# Fitting a nanobody to ribosomal protein bS6

The site on small ribosomal subunit protein bS6, from Bacillota, poses a problem of mixed chemistry. Its strands carry acidic, basic, aliphatic and aromatic side chains close together, so a binder must cover greasy surface without stranding a charge.

Target sequence: MRNYELLYIVKPTLDDEAREATLNKIKDIITSANGEVGEVDVWGSRKLAYPIQKFRDGVYTLVNFKADVDFPKELDRRLKIAEDVIRHVIVAQDEK

Starting nanobody: EVQLVESGGGLVQAGGSLRLSCVASGITEPLKAMAWYRQPPGNERDWVATIIRDWTKYADSVKGRFTVSRDNAKNTLYLQMNSLEPEDTATYYCWDMKRDIWGQGTLVTVSS

Modelled complex:
Amino acid sequence: MRNYELLYIVKPTLDDEAREATLNKIKDIITSANGEVGEVDVWGSRKLAYPIQKFRDGVYTLVNFKADVDFPKELDRRLKIAEDVIRHVIVAQDEK
Amino acid sequence: EVQLVESGGGLVQAGGSLRLSCVASGITEPLKAMAWYRQPPGNERDWVATIIRDWTKYADSVKGRFTVSRDNAKNTLYLQMNSLEPEDTATYYCWDMKRDIWGQGTLVTVSS
Repeated sequence: MRNYELLYIVKPTLDDEAREATLNKIKDIITSANGEVGEVDVWGSRKLAYPIQKFRDGVYTLVNFKADVDFPKELDRRLKIAEDVIRHVIVAQDEK
Repeated sequence: EVQLVESGGGLVQAGGSLRLSCVASGITEPLKAMAWYRQPPGNERDWVATIIRDWTKYADSVKGRFTVSRDNAKNTLYLQMNSLEPEDTATYYCWDMKRDIWGQGTLVTVSS
């Protein structure tokens, strides 16, 4: 088990319930793979780190989690096809 | 109160190099997710580069020429700019993404 951070960005047009549903889906993906969800830190609306599609803003959320080294590939794959997630980055925490 | 202060801007000839610094003060946690933006004269701010821990990404227009880095011991973000072009002329801003704060900017002018 290794420590990871997921920073994901959802469409700025989602209401609170849709954003919560997206977060819960992500938590479920992690726990279904025997991962552990740690701290969840909602940053709120920000400019996109870099432009994509028609969106200039998005709502950022940081999720700390623990998982097996092979799991981040699966999370990456699932987030790439998630309708409401416009960008994400997964970073390992255990490097210097 | 957290503040960001950029420095290192100035006048440079095309093909030259500059290193920009962004010093954070008043922080209680290390810098983690930071970005550089630039605003060319008369235009909107454009994204330049992002750094999250050791992950980095660059705008296509600066890829291979600019390098973002961070020194957490000094609470400082850097932007090394090489092979500068007149189109790089802009006010450069650093952005703390989590805290949603911006520096005041530092002007870079690249002459042909």

Numbering runs sequentially along each chain, with no antibody scheme. All structures and effects here come from a structure prediction model, and real binding may differ. Each step makes swaps in the reference, the best nanobody so far, and they carry forward only if the variant replaces it.

## Step 1

How does p.Arg53Pro with p.Asp54Tyr compare with the reference in predicted affinity?

It falls far short, with no reliable placement on the target. In CDR2, Arg53 lies against target Glu5, Val91 and Gln93, forming a salt bridge with Glu5, while Asp54 grazes Glu95 and Lys96. Proline removes the charge and may distort the loop, but tyrosine could share the blame.

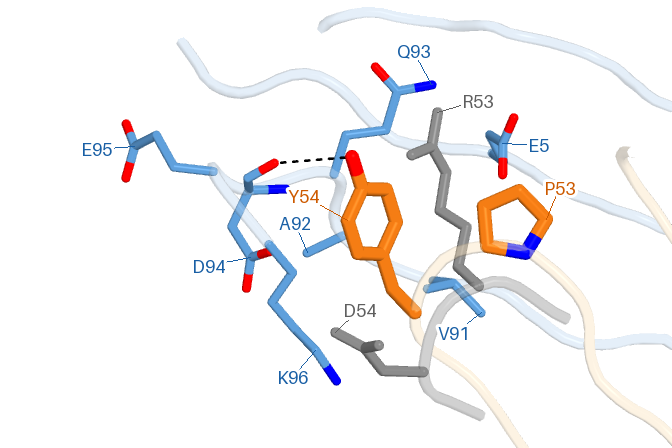
The p.Arg53Pro and p.Asp54Tyr swaps near target Glu5, Val91 and Glu95, with old side chains gray, new ones orange and target residues blue. These views use one predicted model apiece and draw its polar contacts as dashes; some don't hold up in repeat predictions, and the text doesn't count them.

## Step 2

Is p.Ala33His predicted to be affinity-enhancing, affinity-reducing or neutral?

Strongly affinity-enhancing, and it becomes the reference. In CDR1, alanine touches only target Trp43. Histidine keeps that contact and also reaches Glu5, hydrogen-bonding to it, so a polar ring seems to suit the space between an aromatic and an acid. Elsewhere, binder Ile52 settles against target Val89, Lys32 loses its salt bridge to Glu5, and Lys57 nears the like-charged Arg87.

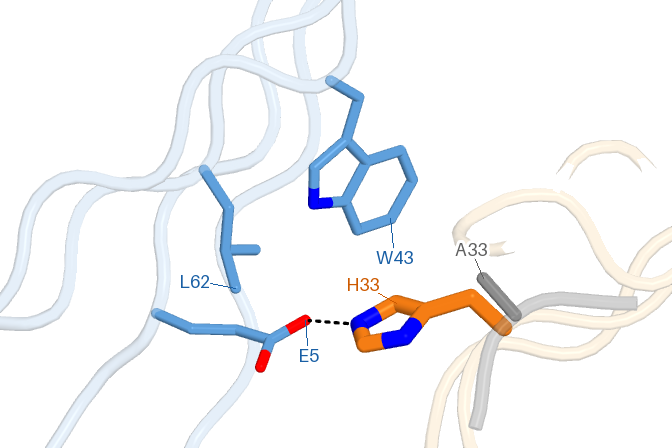
The p.Ala33His swap with target Glu5, Trp43 and Leu62.

## Step 3

Does p.Lys98Arg weaken the modelled interaction?

No, it is essentially unaffected, and lysine stays. Either CDR3 residue forms a salt bridge with target Asp41, rests against Trp43 and makes a backbone hydrogen bond to Arg46. Both are long and positive, which probably makes them interchangeable.

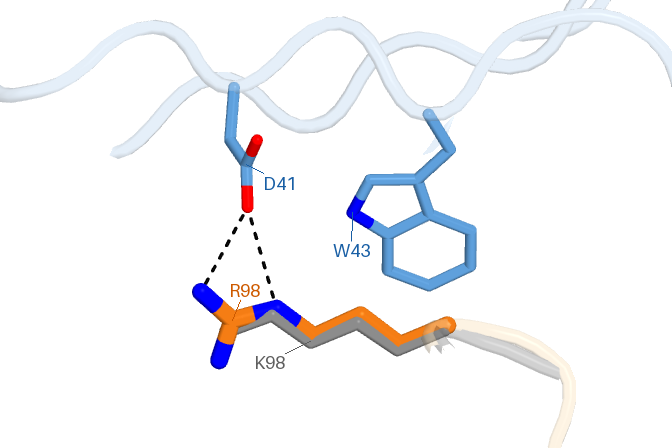
The p.Lys98Arg swap with target Asp41 and Trp43.

## Step 4

How does p.Lys98Ile compare with the reference in expected affinity?

It falls far short, and the model cannot dock it convincingly. Isoleucine is greasy but short, branched and uncharged, so it cannot replace lysine's salt bridge to target Asp41. Given arginine's tolerance, reach and positive charge appear to matter here.

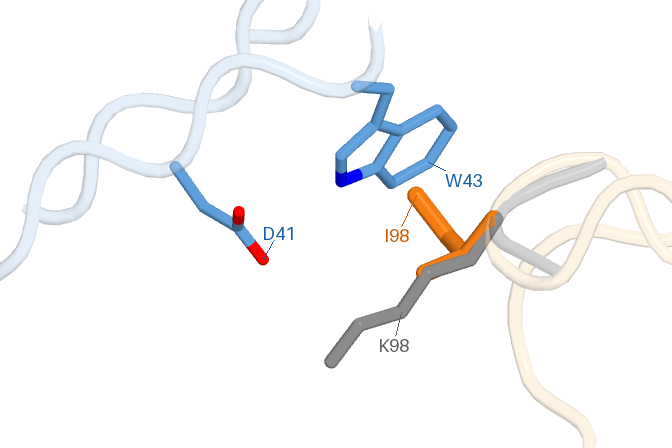
The p.Lys98Ile swap, overlaid on the reference pose, with target Asp41 and Trp43.

## Step 5

Is the combination of p.Ile52Pro, p.Lys57Arg, p.Trp95Tyr and p.Lys98Glu predicted to enhance affinity, reduce it or leave it unchanged?

It reduces it sharply, leaving no dependable complex. In the reference, CDR2's Ile52 meets target Val89 and Lys57 sits near Arg87, while CDR3's Trp95 lies against Arg46. Glutamate at 98 would face target Asp41 with the same charge, a plausible but unisolated cause.

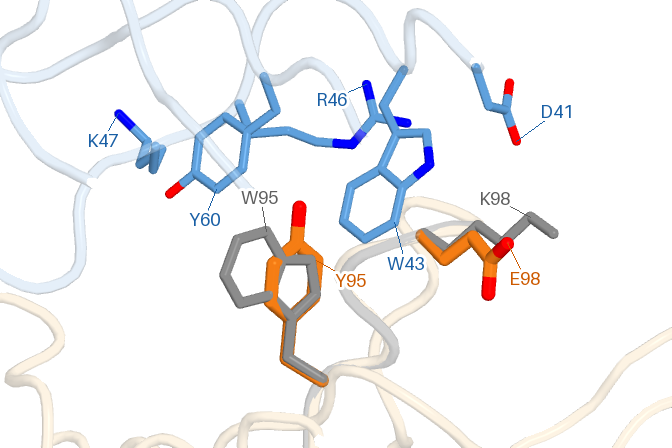
The p.Lys98Glu and p.Trp95Tyr swaps, overlaid on the reference pose, with target Asp41, Trp43 and Arg46.

## Step 6

Does p.Arg53Ser weaken the predicted interaction?

No, it hardly changes, and the reference stands. Serine gives up arginine's salt bridges to target Glu5 and Glu95 and only brushes Val91. Binder Lys32 regains its bridge to Glu5, and framework Tyr37 hydrogen-bonds to the backbone of target Ala49. These may compensate, or arginine's bridges may be worth little.

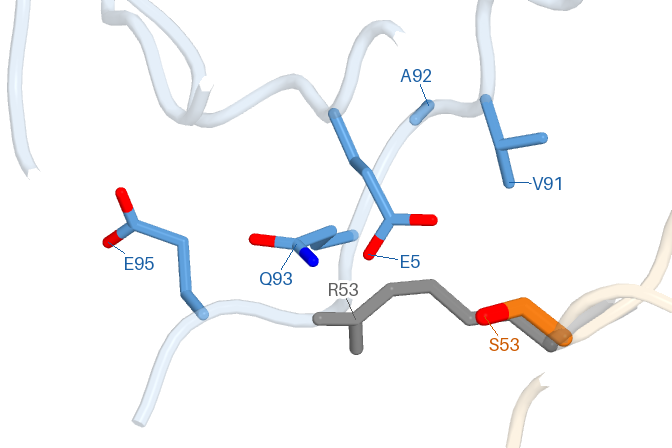
The p.Arg53Ser swap with target Glu5, Val91 and Glu95.

## Step 7

How does p.Ile52Pro alone compare with the reference in computed affinity?

It falls far short. Isoleucine's contact with target Val89 gives way to a faint touch on Val91, and neighbouring Arg53 loses its hold on Glu5 and Val91. Proline probably reshapes CDR2, at a cost that new contacts from binder His33 to target Leu62 and from Tyr37 to Ala49 cannot repay.

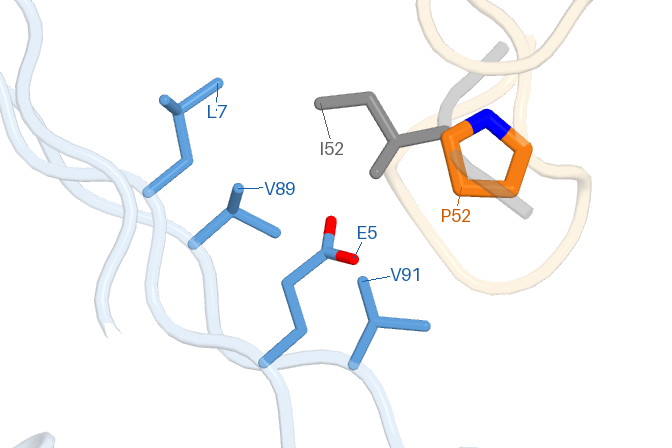
The p.Ile52Pro swap with target Glu5, Leu7, Val89 and Val91.

## Step 8

Is p.Ile52Val with p.Asp100Val predicted to be affinity-enhancing, affinity-reducing or neutral?

Affinity-reducing. The shorter Val52 only skims target Val89 and its neighbours. In CDR3, Val100 still contacts target Arg46 but lacks aspartate's complementary charge. Either change could explain the loss.

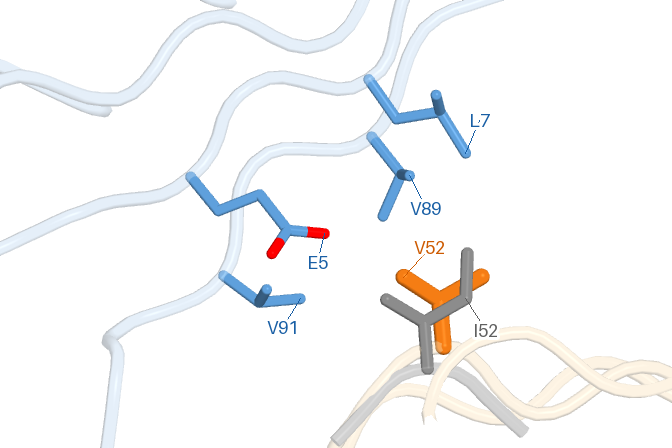
The p.Ile52Val swap with target Leu7, Val89 and Val91.

## Step 9

Does p.Met97Phe weaken the modelled interaction?

Yes, it does. This CDR3 position keeps its backbone hydrogen bond to target Arg46, and the new ring adds contact with Trp43 and Tyr60. However, binder Lys98 loses its salt bridge to Asp41. The rigid ring may gain its packing by displacing a more valuable neighbour.

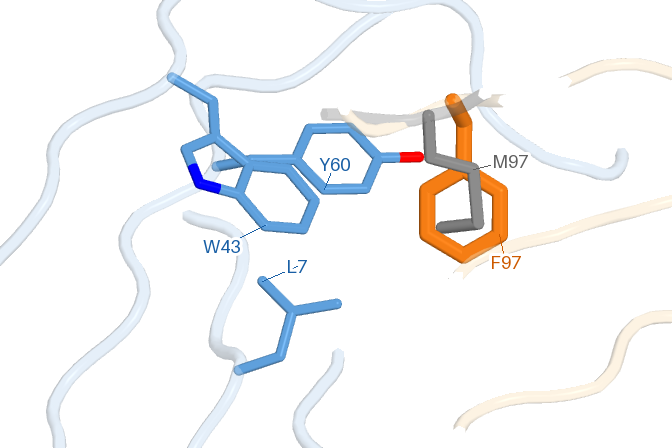
The p.Met97Phe swap with target Trp43 and Tyr60.

## Step 10

How does p.Arg53Ile with p.Asp54Thr compare with the reference in predicted affinity?

It outperforms the reference and replaces it. Ile53 rests against target Glu5 and Val91 without arginine's salt bridges, while Thr54 stays marginal, near Val91 and Asp94. Binder His33 gains contact with target Leu62 and Lys57 moves clear of Arg87, though framework Glu44 loses a salt bridge to Arg56. Compact, uncharged residues may suit the surface around Val91, but neither swap is tested alone.

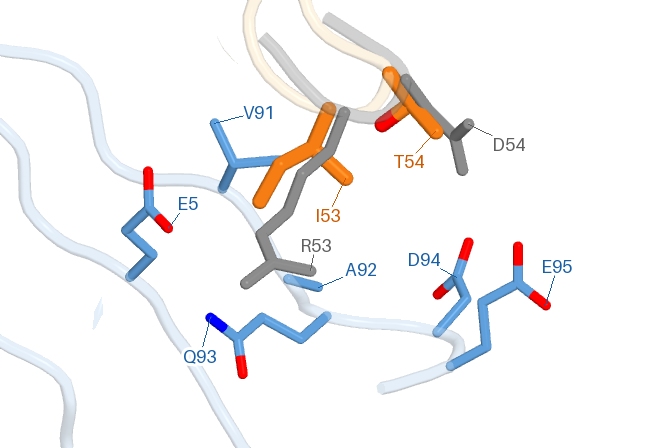
The p.Arg53Ile and p.Asp54Thr swaps with target Glu5, Val91 and Asp94.

## Step 11

Are p.His33Ala, p.Ile52Phe, p.Ile53Lys and p.Lys98Leu together predicted to enhance affinity, reduce it or leave it unchanged?

They reduce it greatly, and no trustworthy pose emerges. Alanine cannot hydrogen-bond to target Glu5, nor can leucine pair with Asp41, and earlier steps make both losses suspect. The swaps at 52 and 53 also bring bulk and charge to target Val89 and Val91.

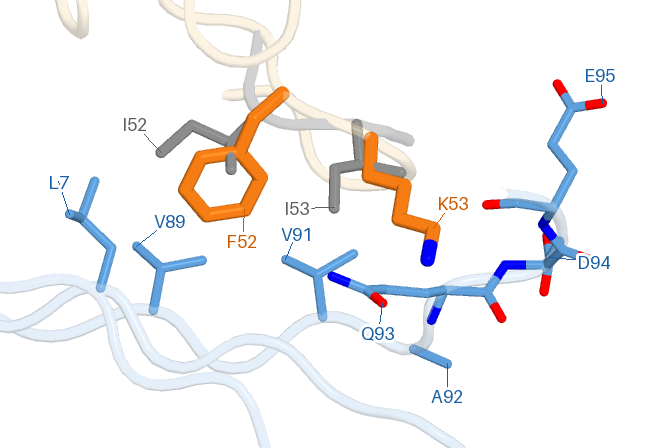
The p.Ile53Lys and p.Ile52Phe swaps, overlaid on the reference pose, with target Leu7, Val89 and Val91.

## Step 12

Do p.Trp55Met and p.Asp100Glu together weaken the predicted interaction?

Yes, severely. In CDR2, Trp55 covers target Val89 and Val91, whereas methionine holds only Val89. Binder His33 also loses contact with target Leu62. Glu100 gains a salt bridge to Arg46, yet this does not rescue the pair. Uncovering Val91 is one possible cause.

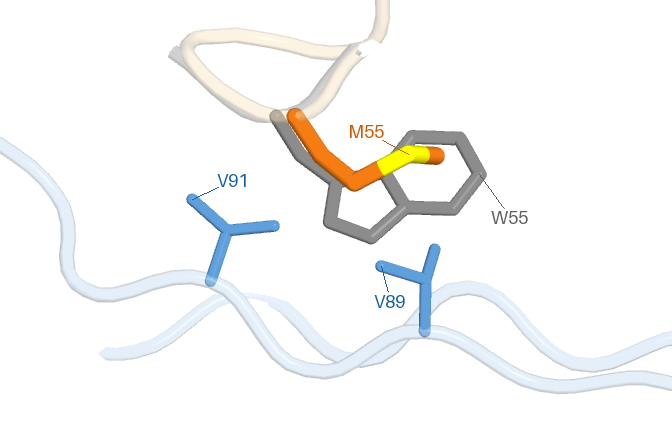
The p.Trp55Met swap with target Val89 and Val91.

## Step 13

How does the variant with p.His33Ala, p.Thr54Asp, p.Trp55Tyr and p.Lys57Phe compare with the reference in expected affinity?

It falls far short, with no credible docking. It removes the histidine that links target Glu5, Trp43 and Leu62, the likeliest cause given step 2. It also restores an acid near target Asp94, shrinks the ring over Val89 and Val91, and replaces a lysine now resting on Tyr50.

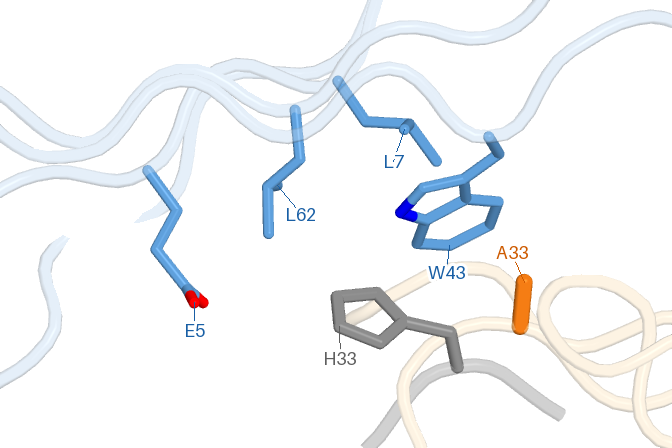
The p.His33Ala swap with target Glu5, Trp43 and Leu62.

## Step 14

On the present reference, is p.Lys98Arg predicted to be affinity-enhancing, affinity-reducing or neutral?

Neutral again, so lysine remains. Arginine reproduces the contacts with target Asp41, Trp43 and Arg46, suggesting that the changes in CDR2 leave this position's needs unaltered.

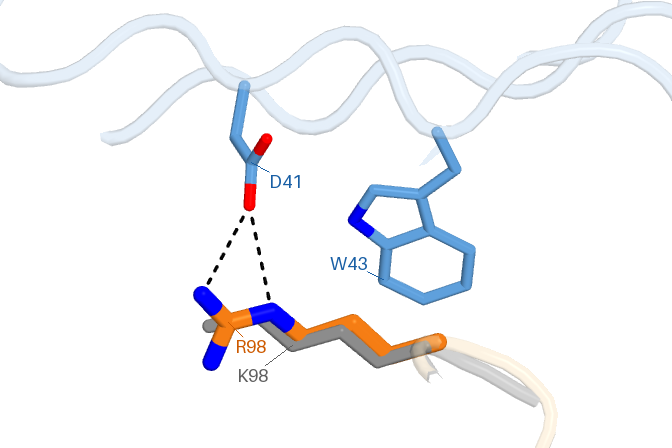
The p.Lys98Arg swap beside target Asp41 and Trp43.

## Step 15

Do p.Trp55Leu, p.Lys57Phe, p.Lys98Arg and p.Asp100Asn together weaken the modelled interaction?

No, it tightens, and this variant becomes the reference. Arg98 now bridges to target Glu39 as well as Asp41, and binder Met97 meets target Trp43, although His33 loses Leu62. Leu55 keeps Val91 covered while releasing Val89, Phe57 leaves Tyr50 to graze Arg87 and Val89, and Asn100 stays against Arg46.

Arginine's broad charged tip may help by spanning the acids, but alone that swap is neutral, so the credit belongs to the combination.

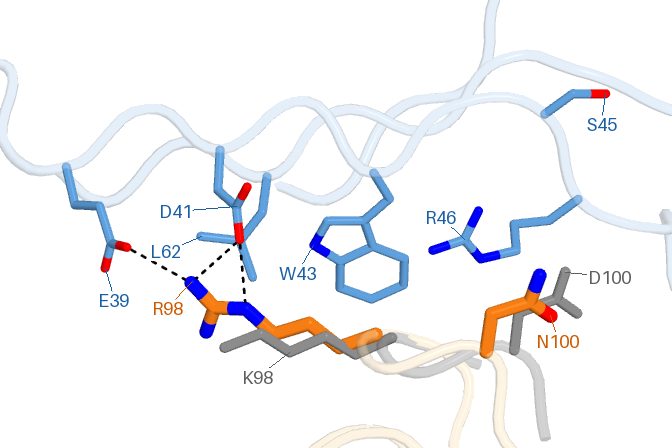
The p.Lys98Arg and p.Asp100Asn swaps with target Glu39, Asp41, Trp43 and Arg46.

## Step 16

How does the variant with p.Ile52Thr, p.Thr54Asn, p.Leu55Phe and p.Phe57Ile compare with the reference in computed affinity?

It falls far short and cannot be placed with confidence. Of these CDR2 residues, only Leu55 sits firmly on the target, at Val91; the others touch lightly. A changed loop shape is possible, but the contacts do not single out a cause.

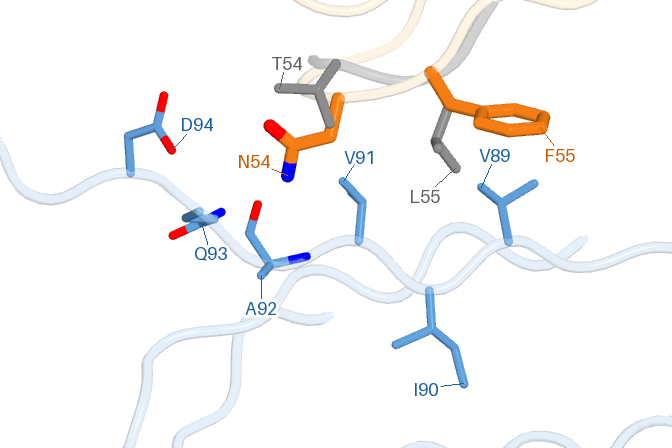
The p.Leu55Phe and p.Thr54Asn swaps, overlaid on the reference pose, with target Val89, Val91 and Asp94.

## Step 17

Is p.Leu55Ile with p.Arg98Ile predicted to be affinity-enhancing, affinity-reducing or neutral?

Strongly affinity-reducing, with no convincing complex. Ile55 changes the branching against target Val91, while Ile98 leaves Glu39 and Asp41 without their positive partner. Step 4 suggests that the latter could be enough.

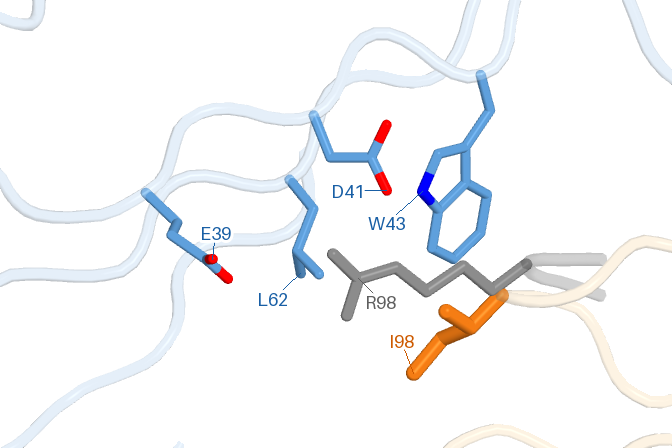
The p.Arg98Ile swap with target Glu39, Asp41 and Trp43.

## Step 18

Do p.Ile53Arg, p.Leu55Lys, p.Phe57Lys and p.Arg98Glu together weaken the predicted interaction?

Yes, drastically, and the pose becomes uncertain. CDR2 brings positive charges toward target Val91 and Arg87, while Glu98 would confront Glu39 and Asp41. Repulsion and lost hydrophobic contact may both contribute.

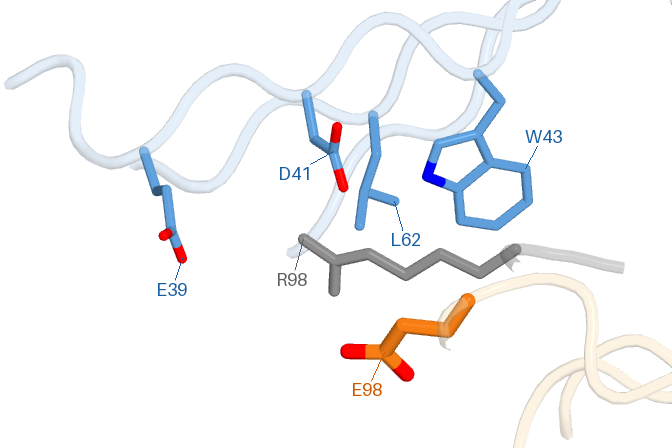
The p.Arg98Glu swap with target Glu39, Asp41 and Trp43.

## Step 19

How does the variant with p.Thr54Phe, p.Met97Tyr, p.Arg98Asn and p.Asn100Asp compare with the reference in predicted affinity?

It falls far short, without a reliable binding geometry. Asn98 cannot form salt bridges with target Glu39 or Asp41, and Tyr97 puts a ring by Trp43, echoing step 9. The effects of added bulk near target Val91 and of restored charge near Arg46 cannot be separated from these.

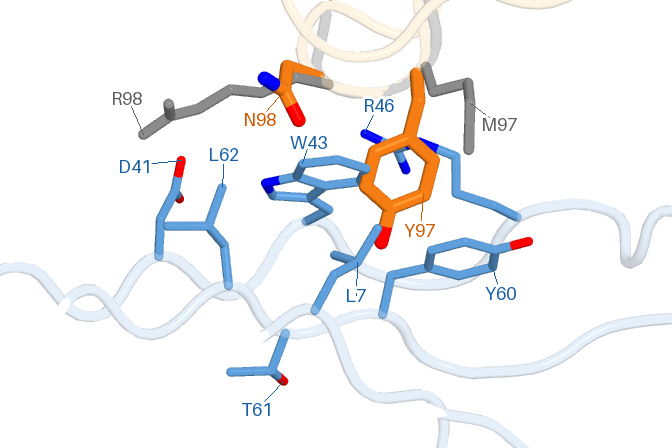
The p.Met97Tyr and p.Arg98Asn swaps, overlaid on the reference pose, with target Asp41, Trp43 and Tyr60.

## What this target wants from a binder

The best design comes from step 15 and carries p.Ala33His, p.Arg53Ile, p.Asp54Thr, p.Trp55Leu, p.Lys57Phe, p.Lys98Arg and p.Asp100Asn. It is predicted to bind far better than the starting nanobody, with a confidently modelled interface.

Final nanobody: EVQLVESGGGLVQAGGSLRLSCVASGITEPLKHMAWYRQPPGNERDWVATIIITLTFYADSVKGRFTVSRDNAKNTLYLQMNSLEPEDTATYYCWDMRRNIWGQGTLVTVSS

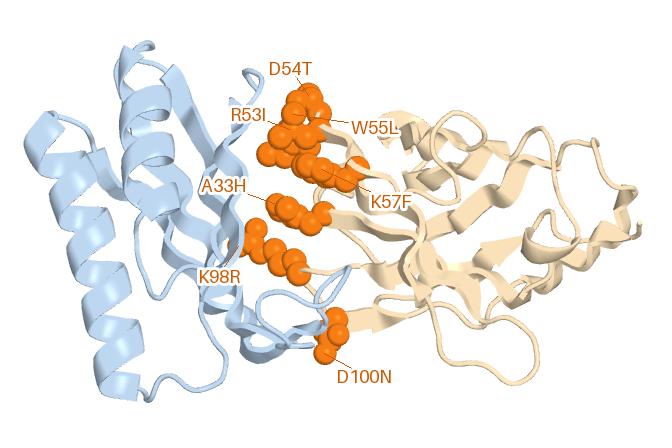
The whole final complex, with the target pale blue, the binder pale orange and side chains that differ from the start as orange spheres.

The predictions most clearly favor histidine at binder position 33, hydrogen-bonding to target Glu5 beside Trp43, and a long positive side chain at 98, lying along Trp43 to reach Asp41 and, in the final design, Glu39. They prefer flexible methionine to phenylalanine at 97.

In CDR2 they favor keeping Ile52 and covering target Val91 with aliphatic residues at 53 and 55, though support for those two comes from combined swaps. Binder Trp95 and Asn100 flank target Arg46, where no negative charge at 100 appears necessary. In the framework, Trp47 rests against target Ala49 and Tyr50, and Glu44 pairs with Arg56; neither is varied.

The predictions argue against proline at 52, a return to alanine at 33, uncharged or acidic residues at 98, and extra packing that costs the salt bridge to target Asp41.